Engineer: An isoleucine on one of the target's helices sits where the nanobody's CDR1 and CDR3 loops meet, a greasy spot in a site rich in acidic residues. The target is a DUF2635 domain-containing protein from Thalassospira.

Its sequence is: MTNKVNVVPGKDGLKVRTENGARHIRPKGESVSLTSYYRRRIAAGDLKQVKDLPEETHEPDTPVAEEEVTLGSLLKTLDYSDQAQATEDGKPSLTYLSDILNRRVTRKEVDAALKEMEA

The starting nanobody is: QVQLVESGGGLVQAGGSLRLSCAASGNIRRMQAMGWYRQTPGSQRELVATIYYHEGRFAGNTNYVDSVKGRFTISGDNAKNTVYLQMSSLKPEDTAVYYCNLLARLEGRSRYRFYWGQGTQVTVSS

Predicted complex (target, then binder):
């Protein structure tokens, strides 16, 4: 039921109030329910809808290392006993790999990756 | 933003035990897995143990590297977003820096990423 979208101010430094008026949308953006209020702000250019929020924060004192998920790195974590992650005949699930990697994964590329891991 | 707070490392005699903890917090939308990797100088990080989540809950499925099976146990506390690695019958070969690892998708993000803690040293003396 809830339609949530990621929004940022349309211009750097632009102050756009939240729907309840209690504060402004954070400069680095936030997730909001897509109500008529926010639709109007997006249509006017006061807010811009984005796919991913920016990484910028005001408090960068809790660093963790972040790493892209690759086919190889994901396969190293695979639980072959979990039917969501592996088929009954012991092969990595293409559906699982595709969901985590957010792209289509083929059996050929999985087979190639597994051969490299045996070395 | 994500925070991974590791604890429980240290120096222990061979045959002894340690329990590592890793608490995850932040704007996590979905958690897929948490676990532990270890690394010695000059080597790549090695997977040690993973515990899997299903729809934000501990699913009970776990995975271990062969060298620790029967000696290490990974478990999770859903209420605290915390995983534990109970390490028993420790050997000098288990000496390494142990890194907490989280496979998750954050609020406002469309893709899963790996997140790594800063590491905690485990030293097993003979």
């Amino acid at each position: 039921m809830t339609n949530k979208v990621n929004v940022v101010p349309g211009k750097d430094g632009l102050k756009v109030r939240t729907e309840n008026g209690a504060r402004h949308i954070r400069p680095k953006g936030e997730s909001v329910s897509l109500t008529s209020y926010y639709r109007r702000r997006i249509a006017a250019g006061d807010l811009k809808q984005v796919k991913d929020l920016p990484e910028e924060t005001h408090e960068p004192d809790t660093p963790v290392a972040e790493e892209e998920v690759t086919l190889g790195s994901l396969l190293k974590t695979l639980d072959y006993s979990d039917q969501a992650q592996a088929t009954e005949d012991g092969k990595p699930s293409l559906t699982y790999l595709s969901d985590i990697l957010n792209r289509r994964v083929t059996r050929k590329e999985v087979d190639a990756a597994l051969k490299e891991m045996e070395a | 933003q994500v925070q991974l707070v590791e604890s429980g490392g240290g120096l222990v005699q061979a045959g002894g035990s340690l329990r590592l903890s890793c608490a995850a917090s932040g704007n996590i939308r979905r958690m897929q897995a948490m676990g532990w990797y270890r690394q010695t100088p000059g080597s790549q990080r090695e997977l040690v143990a993973t515990i899997y989540y299903h729809e934000g809950r501990f699913a009970g499925n776990t995975n271990y590297v062969d060298s620790v099976k029967g000696r290490f146990t990974i478990s999770g506390d859903n209420a605290k977003n915390t995983v534990y690695l109970q390490m028993s019958s420790l050997k000098p070969e288990d000496t390494a820096v142990y890194y907490c690892n989280l496979l998750a998708r954050l609020e406002g993000r469309s893709r899963y990423r790996f997140y790594w803690g800063q590491g905690t040293q485990v030293t097993v003396s003979s």

Analyst: That is target I100, numbering each chain sequentially rather than by an antibody scheme. All structures and binding outcomes here are computed predictions, not measurements.

Engineer: The first candidate is Q32V in CDR1, where the glutamine rests against target I100. Is it affinity-enhancing, affinity-reducing or affinity-neutral?

Analyst: Affinity-neutral, as predicted. Valine only grazes target Y96 and I100, while binder R30 gains a salt bridge to target D99, which may help compensate. The starting design stays.

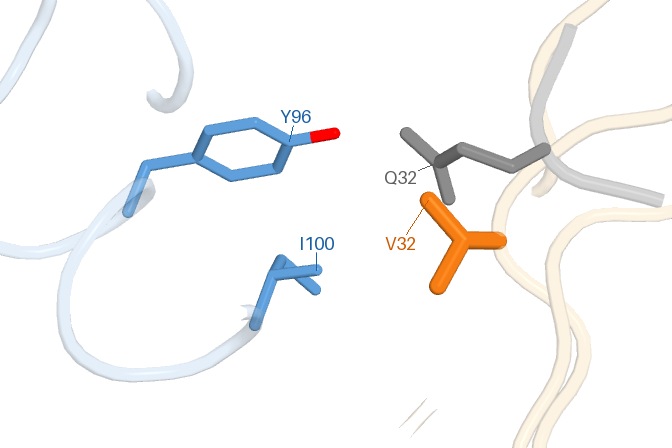
Q32V beside target Y96 and I100, with the old side chain gray, the new one orange and target residues blue. These views use one predicted model apiece and draw its polar contacts as dashes; the description keeps to bonds found in a majority of the models.

Engineer: G108 in CDR3 hydrogen-bonds through its backbone to target N6 and L53. Does G108D improve recognition?

Analyst: No, predicted recognition is unaffected. Aspartate finds no lasting partner, so those backbone bonds seem dispensable. The edit is not kept.

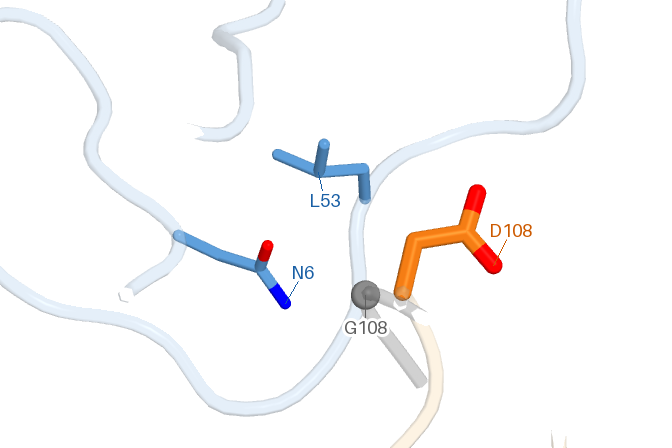
G108D with target N6 and L53.

Engineer: Binder R111 just brushes target E68 and N102. Would R111T be a step backward?

Analyst: More like standing still, in the model, so arginine remains. Threonine only skims N102, and binder G108 and S110 lose hydrogen bonds to target L53 and D52, again suggesting that this loop contact matters little.

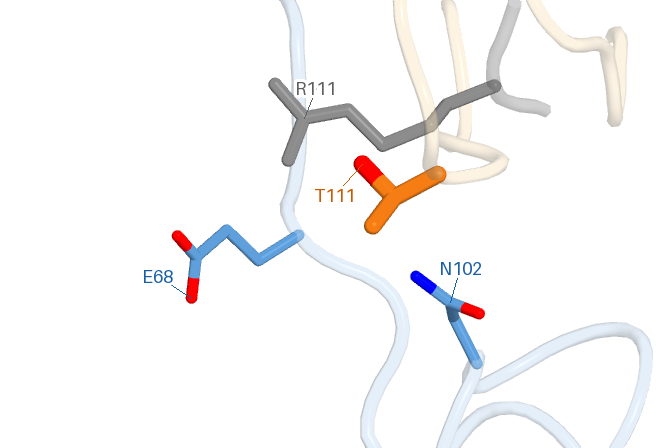
R111T with target E68 and N102.

Engineer: Next come A33S, Y52W and Y112F together. Binder A33 has no stable contact, Y52 in CDR2 hydrogen-bonds to the backbone of target T77 and lies against D79 and Q85, and binder Y112 leans on target I100. How would you categorise the set?

Analyst: Affinity-enhancing, by prediction, making this the best design so far. Tryptophan spreads over target T77, D79 and Q85, phenylalanine stays on I100, and serine makes no steady contact. Binder R30 also pairs with target D99. A broader ring at 52 and a less polar one at 112 may pack better, but no single edit can take the credit.

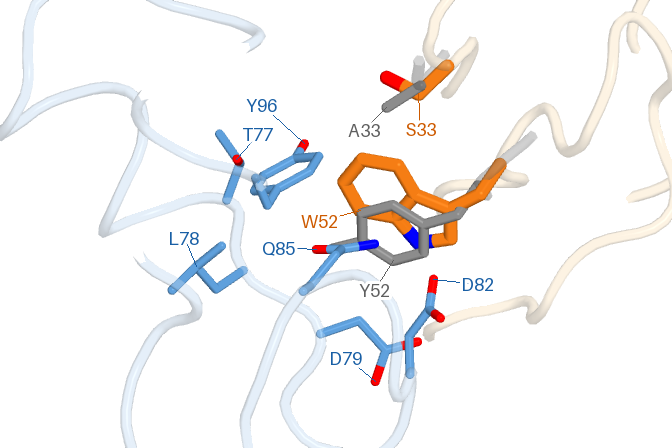
Y52W and A33S with target T77, L78, D79, D82, Q85 and Y96.

Engineer: In that design, binder R30 and R113 form salt bridges with target D99 and E66, and binder F112 covers target I100. Do R30G, F112H and R113N together improve recognition?

Analyst: No, predicted recognition worsens sharply, and all are dropped. Glycine loses D99, histidine still meets I100, and asparagine holds E66 by a hydrogen bond instead of a salt bridge. Removing positive charge from an acidic site probably hurts, though the more polar ring could contribute.

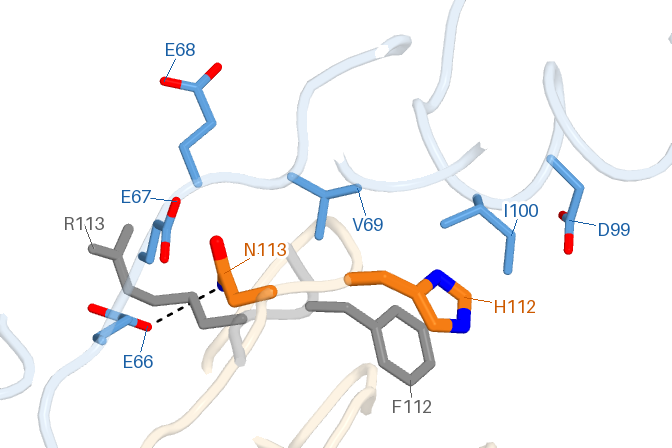
R113N and F112H with target residues including E66, D99 and I100.

Engineer: Binder Q32 now lies against target Y96 and I100. Would Q32N be a step backward?

Analyst: No, a predicted step forward, and it is carried on. Asparagine hydrogen-bonds to Y96 while staying against I100. Being a carbon shorter apparently places its amide better for the tyrosine.

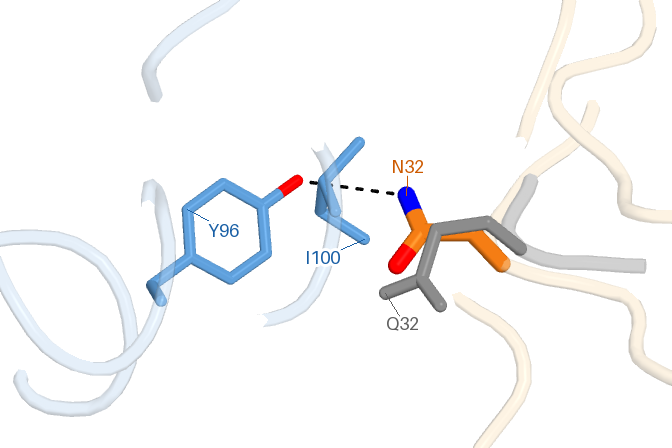
Q32N with target Y96 and I100.

Engineer: Binder R113 lies along target E66 and E68, with a salt bridge to E66. Which category fits R113K?

Analyst: Affinity-neutral in the model. Lysine forms salt bridges with both glutamates, suggesting that either positive side chain serves here. Arginine stays.

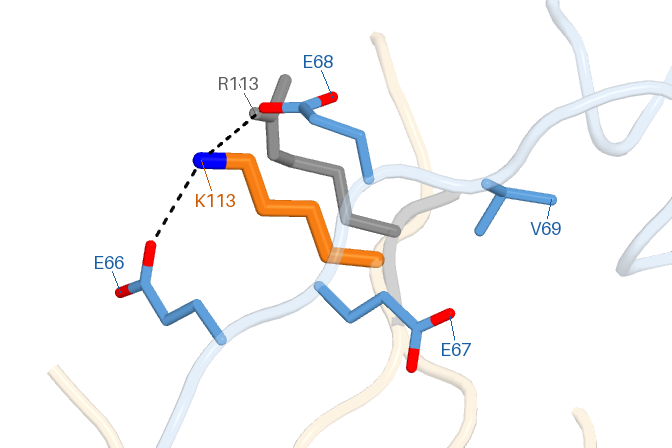
R113K with target E66, E67, E68 and V69.

Engineer: Binder Y53, in CDR2, has no persistent contact with the target. Does Y53L improve recognition?

Analyst: Yes, predicted recognition improves, and leucine joins the best design so far. It has no steady contact either, but binder W52 and N61 gain hydrogen bonds to target Y96 and D79, and binder L103 settles on target I100. The effect looks indirect, perhaps through how CDR2 sits.

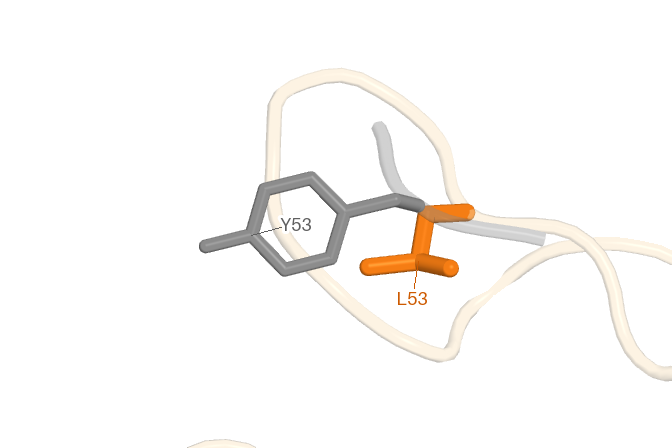
Y53L, with no target residue close enough to draw.

Engineer: Binder F112 rests on target I100. Would F112R set the binder back?

Analyst: Yes, modelled binding worsens greatly, so phenylalanine stays. Arginine still touches I100 and gains a salt bridge and a hydrogen bond to target D99. However, binder R30 loses D99 and binder N32 loses target Y96. The new charge may compete for a partner already taken, unsettling CDR1.

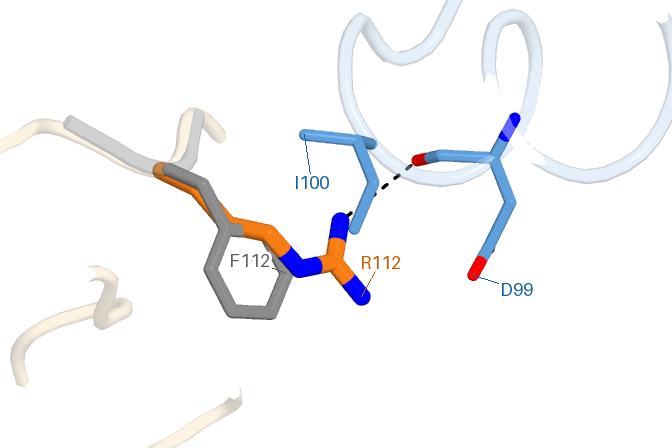
F112R with target D99 and I100, the old binder laid onto the new pose.

Engineer: Binder F114 pairs backbone to backbone with target E67 and nestles against E67, V69 and T77. How do you categorise F114Y?

Analyst: Affinity-reducing, by prediction, and not kept. Tyrosine retains the backbone pairing and adds hydrogen bonds to target S73 and L74, but leaves T77, while binder W52 loses its bond to target Y96. Accommodating the hydroxyl may cost more in fit than the new bonds repay.

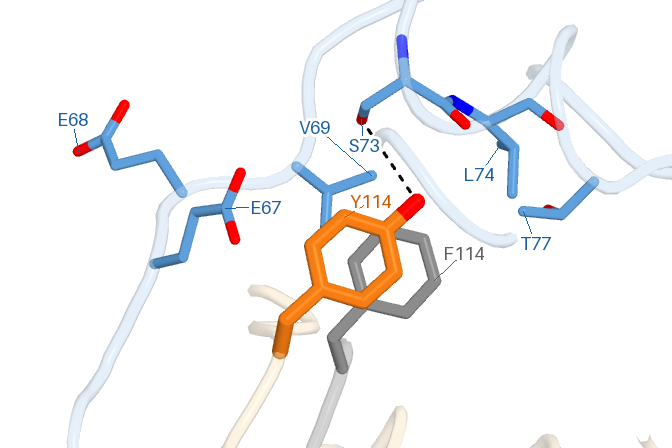
F114Y with target E67, E68, V69, S73, L74 and T77.

Engineer: Binder W52 covers target D79 and Q85 and hydrogen-bonds to Y96. Does W52M give better recognition?

Analyst: No, computed recognition is about the same, and tryptophan remains. Methionine lies against Q85 and Y96 without the hydrogen bond, so a long, nonpolar side chain may be enough.

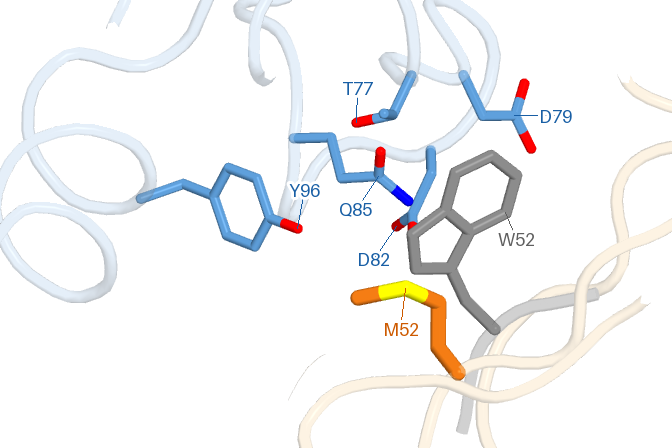
W52M with target T77, D79, D82, Q85 and Y96.

Engineer: Binder N32 hydrogen-bonds to target Y96 and touches both it and I100. Would N32M be a step backward?

Analyst: Yes, a large one in predicted binding, so asparagine stays. Methionine touches both residues but loses the hydrogen bond, and binder W52 and N61 lose theirs to target Y96 and D79. Since valine merely matches glutamine here, the advantage seems specific to a short, well-placed amide.

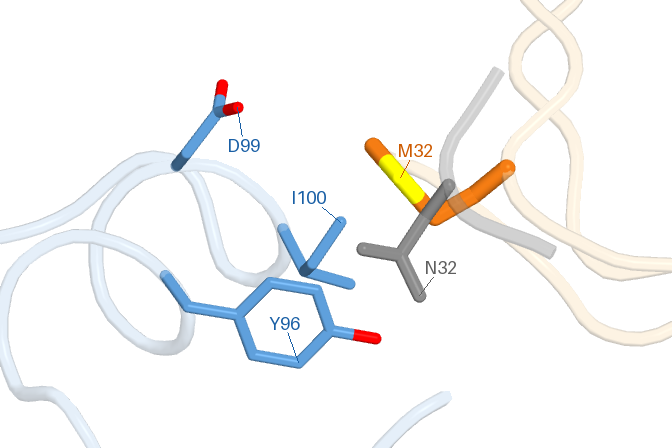
N32M with target Y96, D99 and I100.

Engineer: Binder S110 makes a backbone hydrogen bond to target N102, binder F114 sits on target E67, V69 and T77, and binder Y115 lies over target V64 and E66. Categorise S110T, F114M and Y115F together.

Analyst: Affinity-reducing in the model, and set aside. Threonine and phenylalanine preserve the old contacts, whereas methionine keeps only the backbone pairing with E67. Lost packing at 114 is a plausible cause, though this candidate does not isolate it.

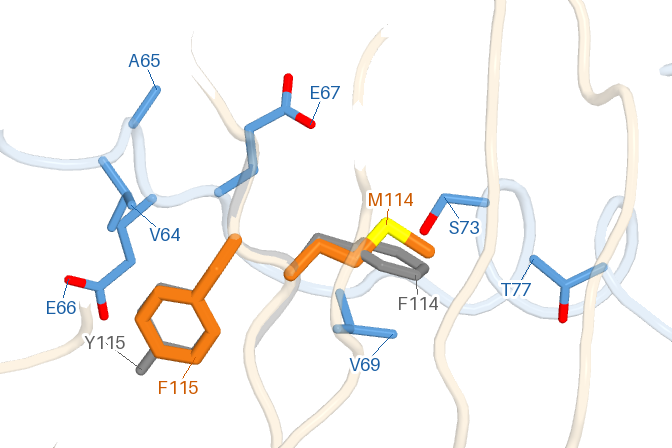
F114M and Y115F with target residues including V64, E66, E67, V69 and T77, the old binder laid onto the new pose.

Engineer: Binder R30 pairs with target D99, binder N32 holds target Y96 and I100, and binder G108 now only grazes target D52. Do R30H, N32P and G108K improve recognition?

Analyst: No, predicted recognition is far worse, and none is kept. None of the new residues holds a steady contact, and CDR2 loses hydrogen bonds to target Y96 and D79. Losing CDR1's grip on the helix is the likely reason, but the edits' shares cannot be separated.

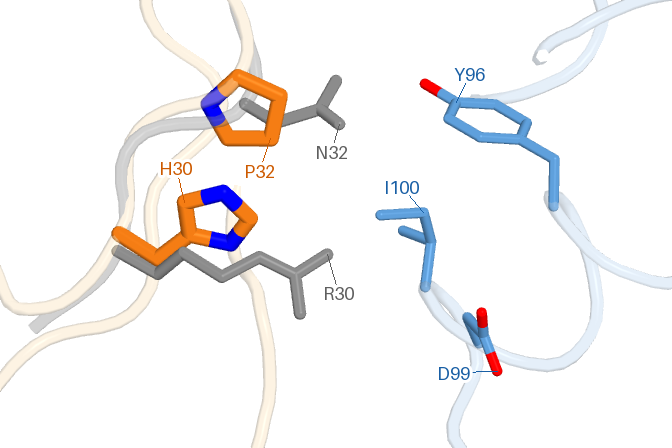
N32P and R30H with target Y96, D99 and I100.

Engineer: Binder W52 meets target D79, Q85 and Y96, binder L53 has no regular partner, and binder F112 meets target I100. Would W52H, L53Y and F112Y be a step backward?

Analyst: Yes, expected binding falls steeply, and the set is discarded. Histidine engages only Q85, the tyrosine at 53 has no steady contact, and the one at 112 stays on I100. Binder R30 loses its salt bridge too. Undoing the helpful leucine probably contributes, and the smaller ring at 52 may add to it.

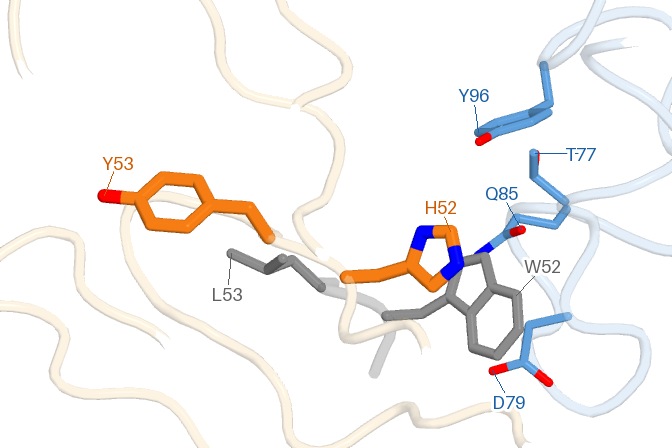
W52H and L53Y with target T77, D79, Q85 and Y96.

Engineer: Back to binder F114, against target E67, V69 and T77. Where does F114H fall?

Analyst: It is predicted to be strongly affinity-reducing, so phenylalanine stays. Histidine keeps the backbone pairing with E67, but its ring rests only on V69. Like tyrosine and methionine, it loses T77, which suggests that this patch suits a fully nonpolar aromatic ring.

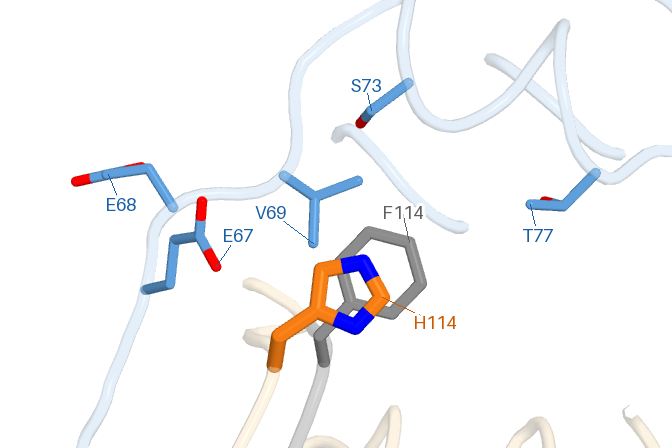
F114H with target E67, E68, V69, S73 and T77.

Engineer: Binder Y115 lies over target V64 and E66. Does Y115F alone improve recognition?

Analyst: No, modelled recognition is essentially unchanged, and tyrosine remains. Phenylalanine keeps E66 and lets go of V64. The hydroxyl seems optional, which points to F114M or S110T in the earlier combination.

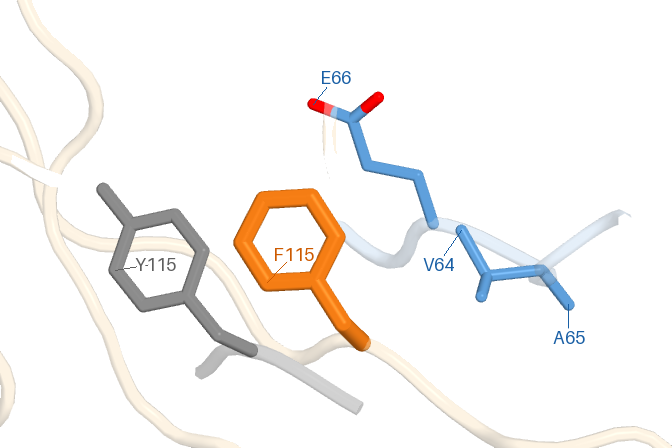
Y115F with target V64, A65 and E66.

Engineer: Binder W52 spans target D79 and Q85 and bonds to Y96. Would W52T be a step backward?

Analyst: Yes, predicted binding worsens, and the edit is dropped. Threonine scarcely reaches target D82 and Q85. Given that methionine is tolerated, the likely problem is too little reach and packing surface.

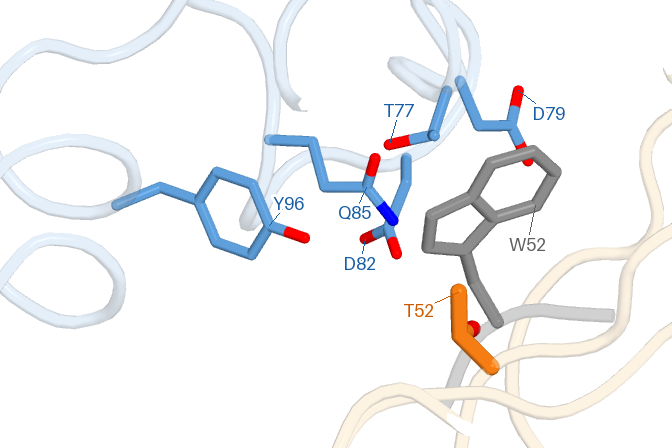
W52T with target T77, D79, D82, Q85 and Y96.

Engineer: Which design comes out best overall?

Analyst: The one carrying Q32N, A33S, Y52W, Y53L and Y112F. It is predicted to bind far better than the start, with a confidently modelled interface.

Its sequence is: QVQLVESGGGLVQAGGSLRLSCAASGNIRRMNSMGWYRQTPGSQRELVATIWLHEGRFAGNTNYVDSVKGRFTISGDNAKNTVYLQMSSLKPEDTAVYYCNLLARLEGRSRFRFYWGQGTQVTVSS

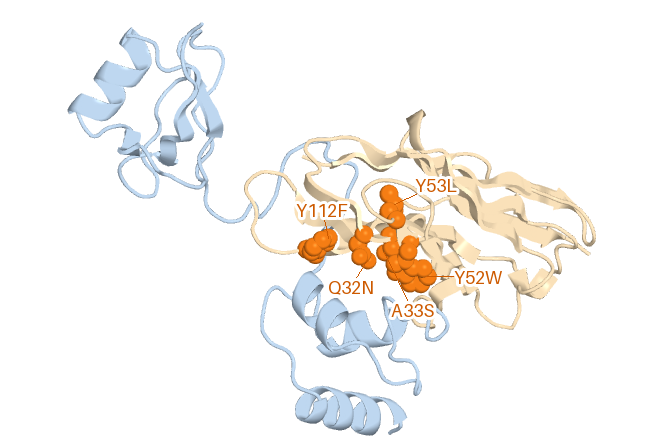
The final complex, with the target pale blue, the binder pale orange and side chains that differ from the start as orange spheres.

Engineer: What does this target want from a binder?

Analyst: Around target Y96 and I100, the predictions favor a short amide at binder position 32 and phenylalanine at 112, with binder R30 paired to target D99. In CDR2 they favor a large, mostly nonpolar side chain at 52, tryptophan or methionine, and leucine over tyrosine at 53.

Along the target's acidic strand, binder F114 and W116 pair through their backbones with target E67 and A65. There the predictions favor phenylalanine at 114, against target V69 and T77, and accept arginine or lysine at 113. Binder positions 108, 111 and 115 tolerate the single edits tried.

They disfavor methionine at 32, a short side chain at 52, arginine at 112 and polar rings at 114. Even on this acidic surface, a new salt bridge or hydrogen bond can accompany weaker predicted binding when existing contacts give way.